The target was a secreted protein from Actinomycetes, possibly represented here by a single domain, and the binder was a 94-residue minibinder.

Target sequence: MRKVTRLRRLGLVSAAVALGLATTPVAAYADGYDTPRSATVDGAGSTYAAGKAAAEQRARAAVLAVGHDCTPGQYDTFLTYMSPGGGTWVFRSTHQAMCVD

Starting binder sequence: SKYLKFNSKERKKLVKLLKKARKRLRKNPNDPKVLREVREAIKEVIEILIKNIGPEIIKGGFYFDKKALEKIRKEVDDIDSKKDILRILLMLLA

Structure prediction before any mutation:
């Protein structure tokens, strides 16, 4: 017995149809998520974790400012700067997602 | 280097630890055991540097004064990016 999780919309995907199409259960975008959007932004925080999260949140917000409703997508985030005293950690994050227009 | 005023035994240990960590991380970047070893090596090097450091080290936008080094030591276990760990390691090695 196994549970297969689908990321497609809640329409029926029968095993017989999946076999004919060689469709995997791994993932597909929901209907309407057709527009690729991306943003690259900097973010900062008082710790490594906080700075990284801030950059990713700002990148997501930038994508959502245009797309409104988007897949979770992916992030490429790295440390770019650390201030004297270590009080500020700056990251650059590029976020990419598929969005509904 | 301006930061090599401590005794030669400590300097040799520092360089040896960093070079070993760099080599292991480059060879096995996805091995969690290697990442743990590199994080521990960074902590050990930082403790030696804090004891003996002059005013600051500035490398590629990183500021390695005493407070910054203490912050890195405190947070290195939370650094989950292999690229960020390697970047810090290379800056300390210089």
């Amino acid at each position: 017995m196994r549970k297969v999780t689908r990321l497609r919309r809640l329409g029926l995907v029968s095993a017989a149809v999946a076999l004919g199409l060689a469709t995997t259960p791994v993932a597909a975008y929901a209907d309407g998520y057709d527009t690729p959007r991306s943003a690259t932004v900097d973010g900062a925080g008082s710790t490594y974790a906080a700075g990284k999260a801030a950059a990713e949140q700002r990148a997501r917000a930038a994508v959502l400012a245009v797309g409104h409703d988007c897949t979770p997508g992916q992030y490429d985030t790295f440390l770019t700067y650390m201030s004297p005293g270590g009080g500020t950690w700056v990251f650059r994050s590029t976020h990419q997602a598929m969005c509904v227009d | 280097s301006k930061y090599l005023k401590f005794n030669s035994k400590e300097r040799k240990k520092l360089v040896k630890l960093l070079k070993k960590a760099r080599k292991r991380l480059r060879k096995n970047p996805n091995d969690p055991k290697v990442l743990r070893e590199v994080r521990e090596a960074i902590k050990e090097v930082i403790e030696i540097l804090i004891k003996n450091i002059g005013p600051e080290i500035i490398k590629g936008g990183f500021y390695f004064d005493k407070k910054a080094l203490e912050k890195i030591r405190k947070e290195v276990d939370d650094i989950d990016s292999k690229k960020d760990i390697l970047r810090i390691l290379l800056m300390l090695l210089a």

The site on the target comprised a strand running from F78 to M82, strand residues W89 and F91, loop residues S46, T47 and S83 to G86, and helical residues Y48, A49 and K52. The starting binder laid its second strand along the target's, while its third and fourth helices and their connecting loop approached the region around Y48.

All structures and binding effects described here were computed, not measured. Each candidate carried one replacement in the current lead, meaning the best design up to that point, and was compared with it.

## Candidate 1: D78Q

Relative to the starting design, D78Q did not alter the predicted association with the target. Binder D78 sat in a loop and only grazed target Y48, as did the glutamine. Binder F64 lost its packing on target M82 at no evident cost. The charge at this peripheral position appeared to matter little, and the lead was unchanged.

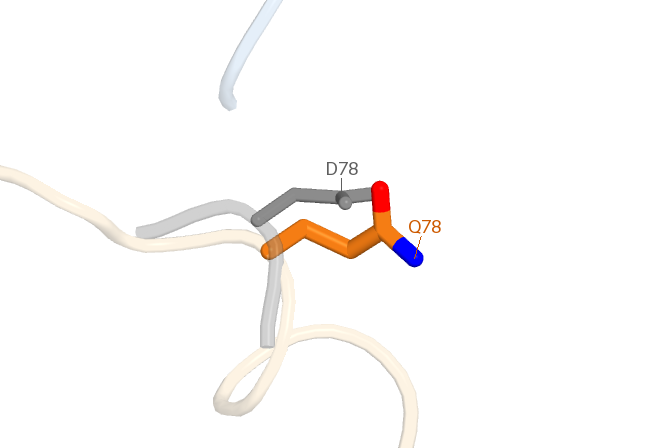
D78Q, with no target residue near enough to draw; close-ups show the old side chain in gray, the new one in orange and target residues in blue. These views use one predicted model apiece and draw its polar contacts as dashes; the discussion ignores those that don't recur across predictions.

## Candidate 2: E75M

The modelled interaction of the E75M variant lost strength against the current lead. From the third helix, binder E75 had packed on target T47 and W89 and hydrogen-bonded to the backbone of Y48. The variant gave no reliable bound structure. Methionine offers a flexible chain for packing but lacks the carboxylate, so losing that hydrogen bond was a plausible cause.

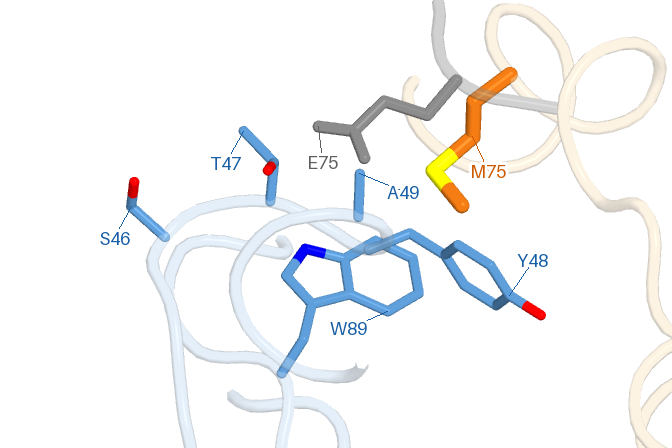
E75M beside target S46, T47, Y48, A49 and W89.

## Candidate 3: D84E

With D84E, predicted binding came out weaker than for the current lead. Binder D84, in the fourth helix, had hydrogen-bonded to target Y48 and the backbone of L79, while packing on both and on F78. The variant could not be placed with confidence. Glutamate keeps the charge but adds a methylene, which suggested that this spot demanded a precise length.

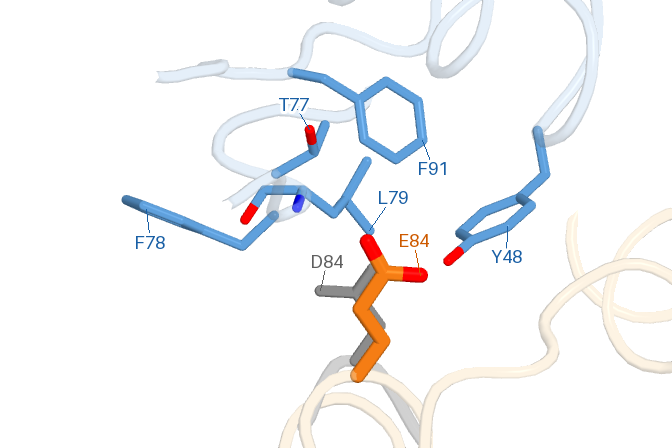
D84E laid onto the earlier design's pose, with target Y48, T77, F78, L79 and F91.

## Candidate 4: E75K

E75K seemed to diminish the computed affinity, and its binding mode was uncertain. Lysine reverses the charge of binder E75 and cannot accept a hydrogen bond from a backbone NH, the likely role of the glutamate at target Y48. As with methionine, a long side chain alone was apparently insufficient.

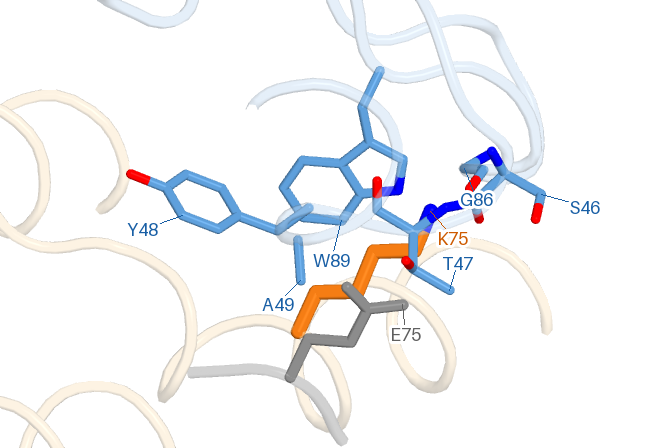
E75K laid onto the earlier design's pose, with target S46, T47, Y48, A49, G86 and W89.

## Candidate 5: E37D

Our calculations indicated that E37D favored complex formation with the target. Position 37 lay in the binder's second helix, where neither glutamate nor aspartate made a steady contact with the target, so the contacts did not explain the gain. E37D was carried forward, and this candidate became the current lead.

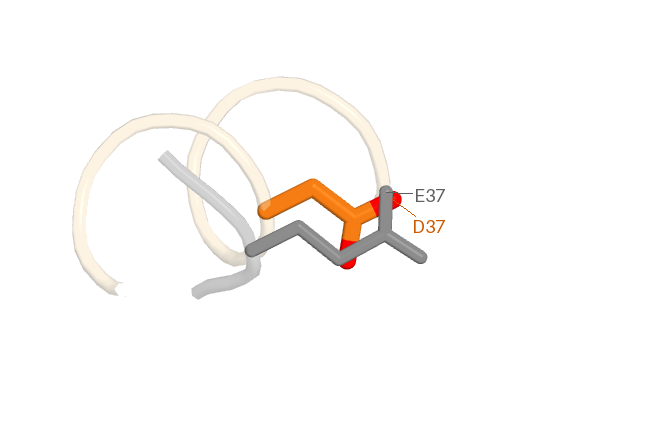
E37D, with no target residue close enough to draw.

## Candidate 6: I72L

Relative to the current lead, I72L weakened the predicted association. Binder I72, in the third helix, had packed on target M82, whereas leucine merely brushed Y48 and W89. Binder R87 also exchanged a hydrogen bond to the backbone of target L79 for packing on F78. The two isomers are equally large but branch at different carbons, so shape probably mattered for reaching M82.

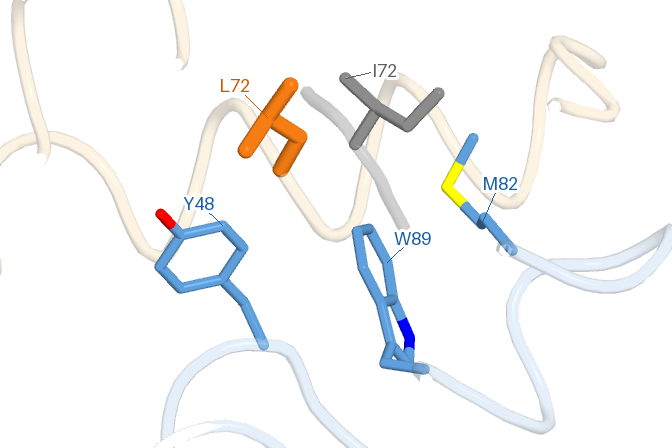
I72L among target Y48, M82 and W89.

## Candidate 7: D84W

The modelled interaction of the D84W variant lost a great deal of strength against the current lead, and no trustworthy complex emerged. Tryptophan put a large ring system where the small binder aspartate had hydrogen-bonded to target Y48 and L79. Together with D84E, this suggested a confined polar site with little spare room.

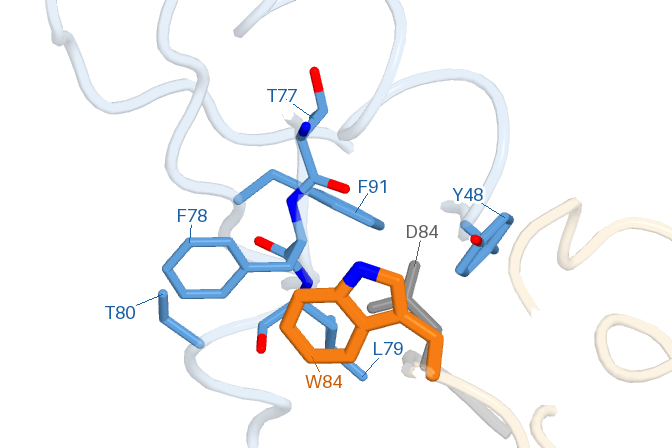
D84W laid onto the earlier design's pose, with target Y48, T77, F78, L79, T80 and F91.

## Candidate 8: K71R

With K71R, computed binding came out weaker than for the current lead. Binder K71, in the third helix, had hydrogen-bonded to the backbones of target S46 and G86 and packed on G86. Arginine kept all of this and added packing on W89. Elsewhere, binder F62 gained contact with target Y81, while binder A68 left target G85. The bulkier group may have disturbed the fit against the glycine loop, but the contacts gave no clear reason.

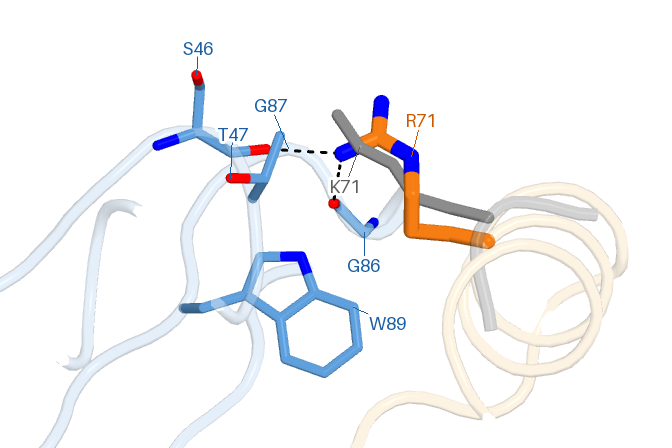
K71R with target S46, T47, G86, G87 and W89.

## Candidate 9: S81T

S81T seemed to reduce the predicted affinity. Binder S81, in the fourth helix, had lightly touched target Y48, and threonine lightly touched both Y48 and K52. So small a difference did not account for the loss, although a beta-branched residue such as threonine generally suits a helix poorly.

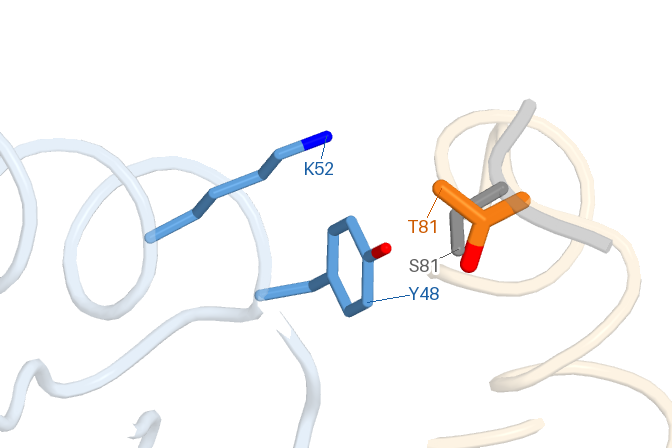
S81T near target Y48 and K52.

## Candidate 10: K83E

Our calculations indicated that K83E disfavored complex formation. Binder K83, also in the fourth helix, had formed a salt bridge with target D76, while glutamate found no lasting partner. Binder R87 gained packing on target F78, and binder F64 lost it on M82. Placing a negative charge near an aspartate was probably unfavorable, beyond simply removing the bridge.

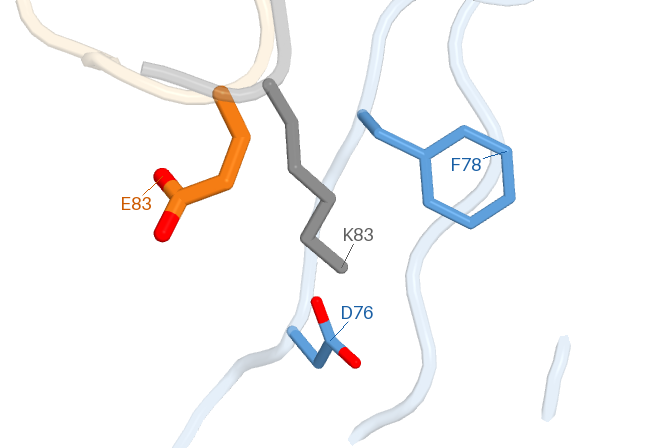
K83E with target D76 and F78.

## Candidate 11: I79A

Relative to the current lead, I79A greatly weakened the predicted association. Binder I79, in the loop between the third and fourth helices, had packed on target Y48. Alanine removes most of that side chain, but the variant had no dependable bound structure, so a lost contact could not be distinguished from a change in the loop itself.

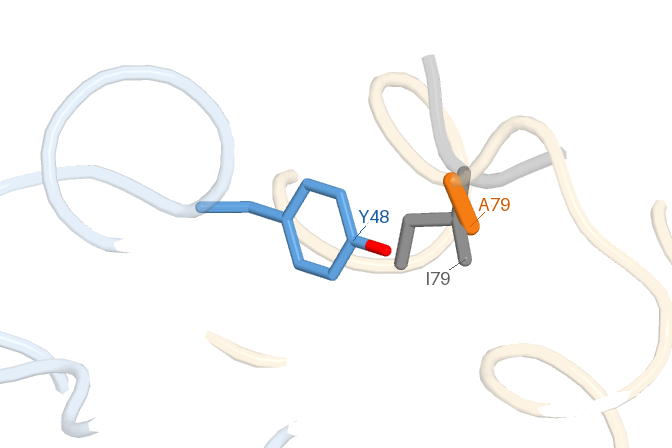
I79A laid onto the earlier design's pose, with target Y48.

## Candidate 12: D65L

The modelled interaction of the D65L variant kept about the strength of the current lead. Binder D65, in a loop, had shared a backbone-to-backbone hydrogen bond with target P84, which leucine only skimmed. Binder F64 shifted its packing from target M82 to G85, and binder Y63 lost its packing on S83 and P84. This edge seemed able to rearrange without penalty, but the replacement was not kept.

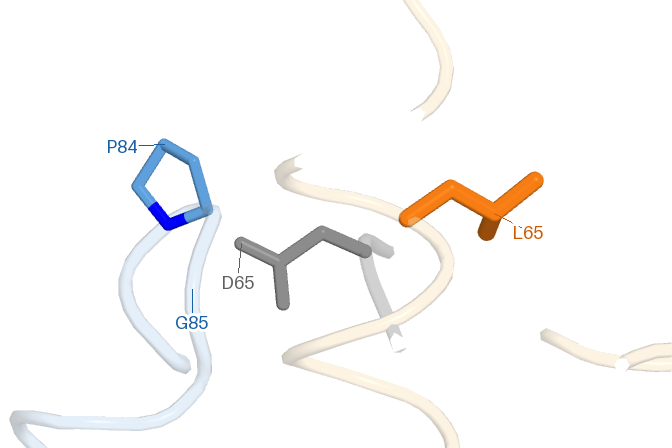
D65L beside target P84 and G85.

## Candidate 13: F64I

With F64I, predicted binding came out weaker than for the current lead. Binder F64, in the second strand, had packed on target M82, whereas isoleucine packed on P84. Binder F62 gained contact with target P84, and binder I88 with L79 and W89, but binder Y63 lost S83 and P84, and binder K71 lost its packing on G86. Since D78Q and D65L had shed the M82 contact harmlessly, the ring may have mattered more for organizing its neighbors.

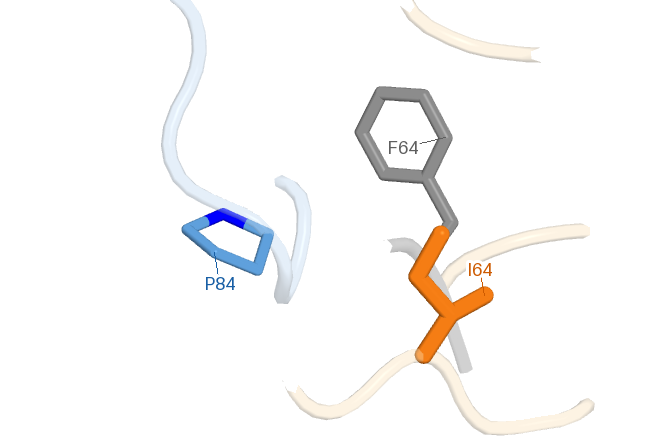
F64I and target P84, with the old binder laid onto the new pose.

## Candidate 14: E75D

E75D seemed to diminish the computed affinity severely, leaving the position of the binder in doubt. In the current lead, binder E75 packed on target T47 and hydrogen-bonded to the backbone of Y48. Aspartate has the same carboxylate on a shorter chain and may have been unable to reach. Taken together, methionine, lysine and aspartate suggested that both acidity and length were needed.

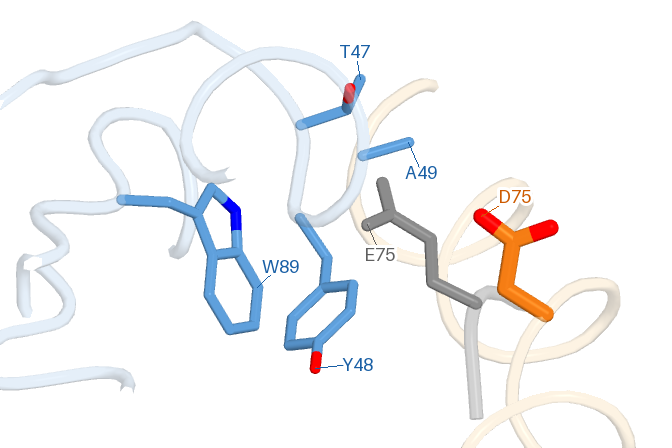
E75D with target T47, Y48, A49 and W89.

## Candidate 15: D78Y

Our calculations indicated that D78Y was roughly neutral toward complex formation. Despite its large ring, the binder's tyrosine made only the same glancing contact with target Y48 as aspartate. Like D78Q, this pointed to a permissive position at the rim, and the current lead stood.

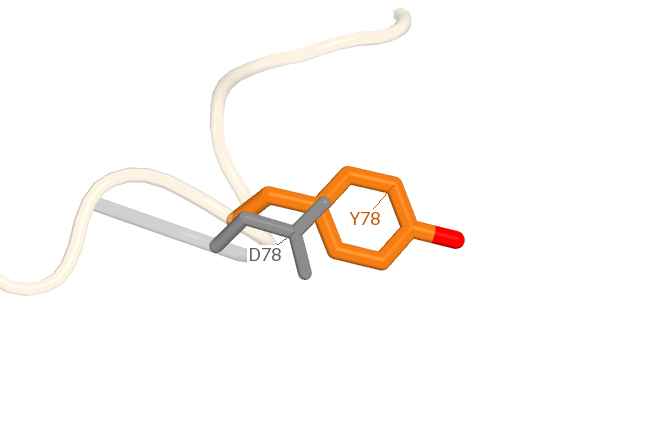
D78Y, with no target residue within drawing range.

## Candidate 16: K67Y

Relative to the current lead, K67Y weakened the modelled association. Binder K67, in the third helix, had made only faint contact with target G85, and tyrosine packed against it more fully. The added contact left the loss unexplained, although glycine has no side chain and offers a ring little to grip.

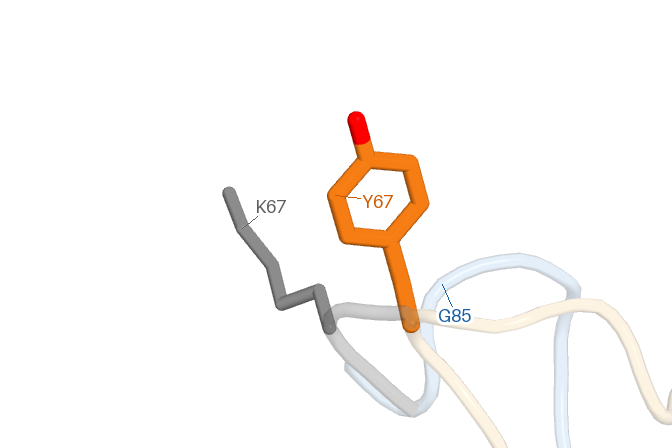
K67Y next to target G85.

## Candidate 17: Y63H

The predicted interaction of the Y63H variant stayed about as strong as that of the current lead. Binder Y63, in the second strand, had hydrogen-bonded to target Y81 and the backbone of M82, and packed on S83 and P84. Histidine packed on Y81, S83 and P84 and paired backbone to backbone with M82, while binder F62 gained packing on target T80 and Y81. A smaller ring apparently served equally well, and the lead was unchanged.

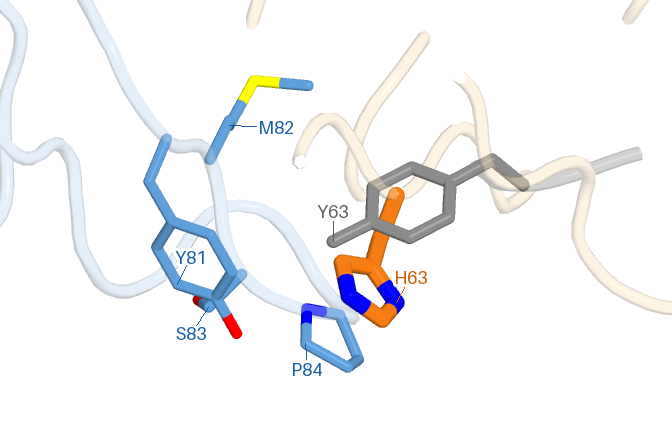
Y63H along target Y81, M82, S83 and P84.

## Candidate 18: I79N

With I79N, predicted binding came out far stronger than for the current lead. The binder's isoleucine had packed on target Y48, yet asparagine made no steady target contact. Binder F62 gained packing on target T80, Y81 and M82, while binder K83 lost its salt bridge to target D76 and binder D84 its packing on F78.

Asparagine readily adopts turn conformations less accessible to isoleucine or alanine, so it may have reshaped the loop and seated the strand better. That inference would also accommodate I79A, since packing on Y48 from this position proved dispensable. I79N joined E37D in the current lead.

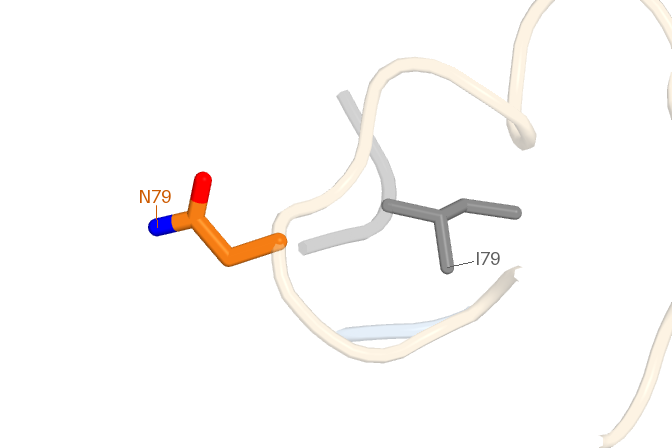
I79N, with the old binder laid onto the new pose and no target residue near enough to draw.

## Candidate 19: G60I

G60I seemed to diminish the computed affinity sharply. Binder G60, in the loop before the second strand, had just brushed target T80, as did isoleucine. However, the binder shifted on the target: its E75 lost both the packing on T47 and the hydrogen bond to Y48, and its D78 lost packing on Y48. Glycine probably allowed a backbone shape or close approach that isoleucine could not, and it was retained.

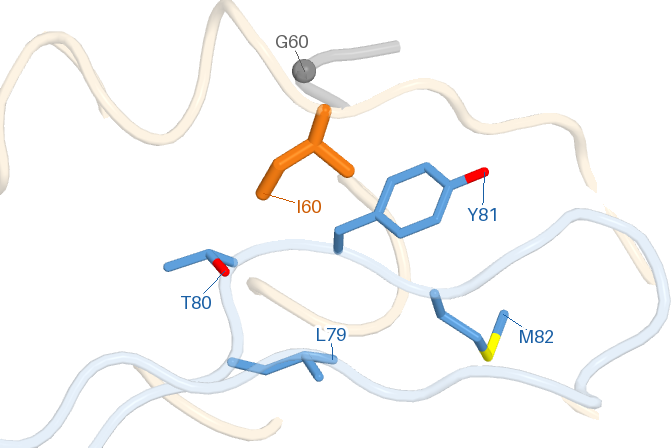
G60I beside target L79, T80, Y81 and M82.

## What this target asked of a binder

The best design was candidate 18, E37D/I79N, which had a confidently modelled interface and was predicted to bind far better than the starting design.

Final binder sequence: SKYLKFNSKERKKLVKLLKKARKRLRKNPNDPKVLRDVREAIKEVIEILIKNIGPEIIKGGFYFDKKALEKIRKEVDDNDSKKDILRILLMLLA

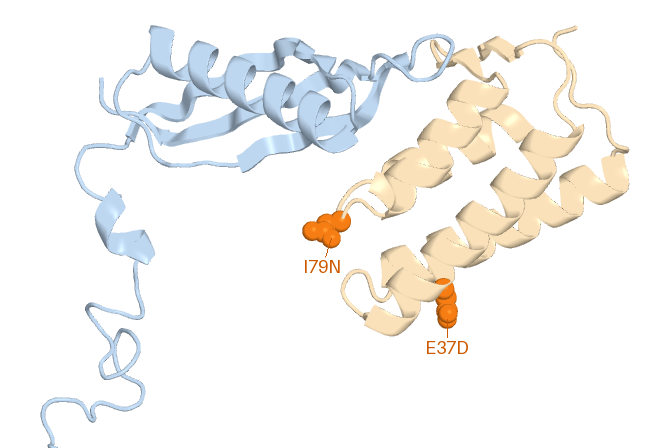
The whole final complex, with the target in pale blue, the binder in pale orange and the side chains that differ from the start as orange spheres.

The predictions favored two anchoring regions. Along the target's strand, binder G61 and Y63 paired with the backbone of M82, F62 covered L79 to M82, and F64, A68 and I72 packed on M82. Phenylalanine was preferred at binder position 64 and isoleucine at 72, while either tyrosine or histidine served at 63.

Around target Y48, the predictions favored acids of exact length: glutamate at binder position 75, reaching the Y48 backbone, and aspartate at 84, linking Y48 to the L79 backbone. Binder D80 added a salt bridge to target K52, though it was never varied. Lysine was preferred to arginine at binder position 71, beside target S46 and G86.

Outside the anchors, the predictions favored glycine at binder position 60, asparagine at 79 and aspartate at 37, none of which made substantial contact, while positions 65 and 78 tolerated the replacements tried. They argued against resizing or replacing the two anchoring acids, and against isoleucine at 60, tyrosine at 67, alanine at 79, threonine at 81 and glutamate at 83.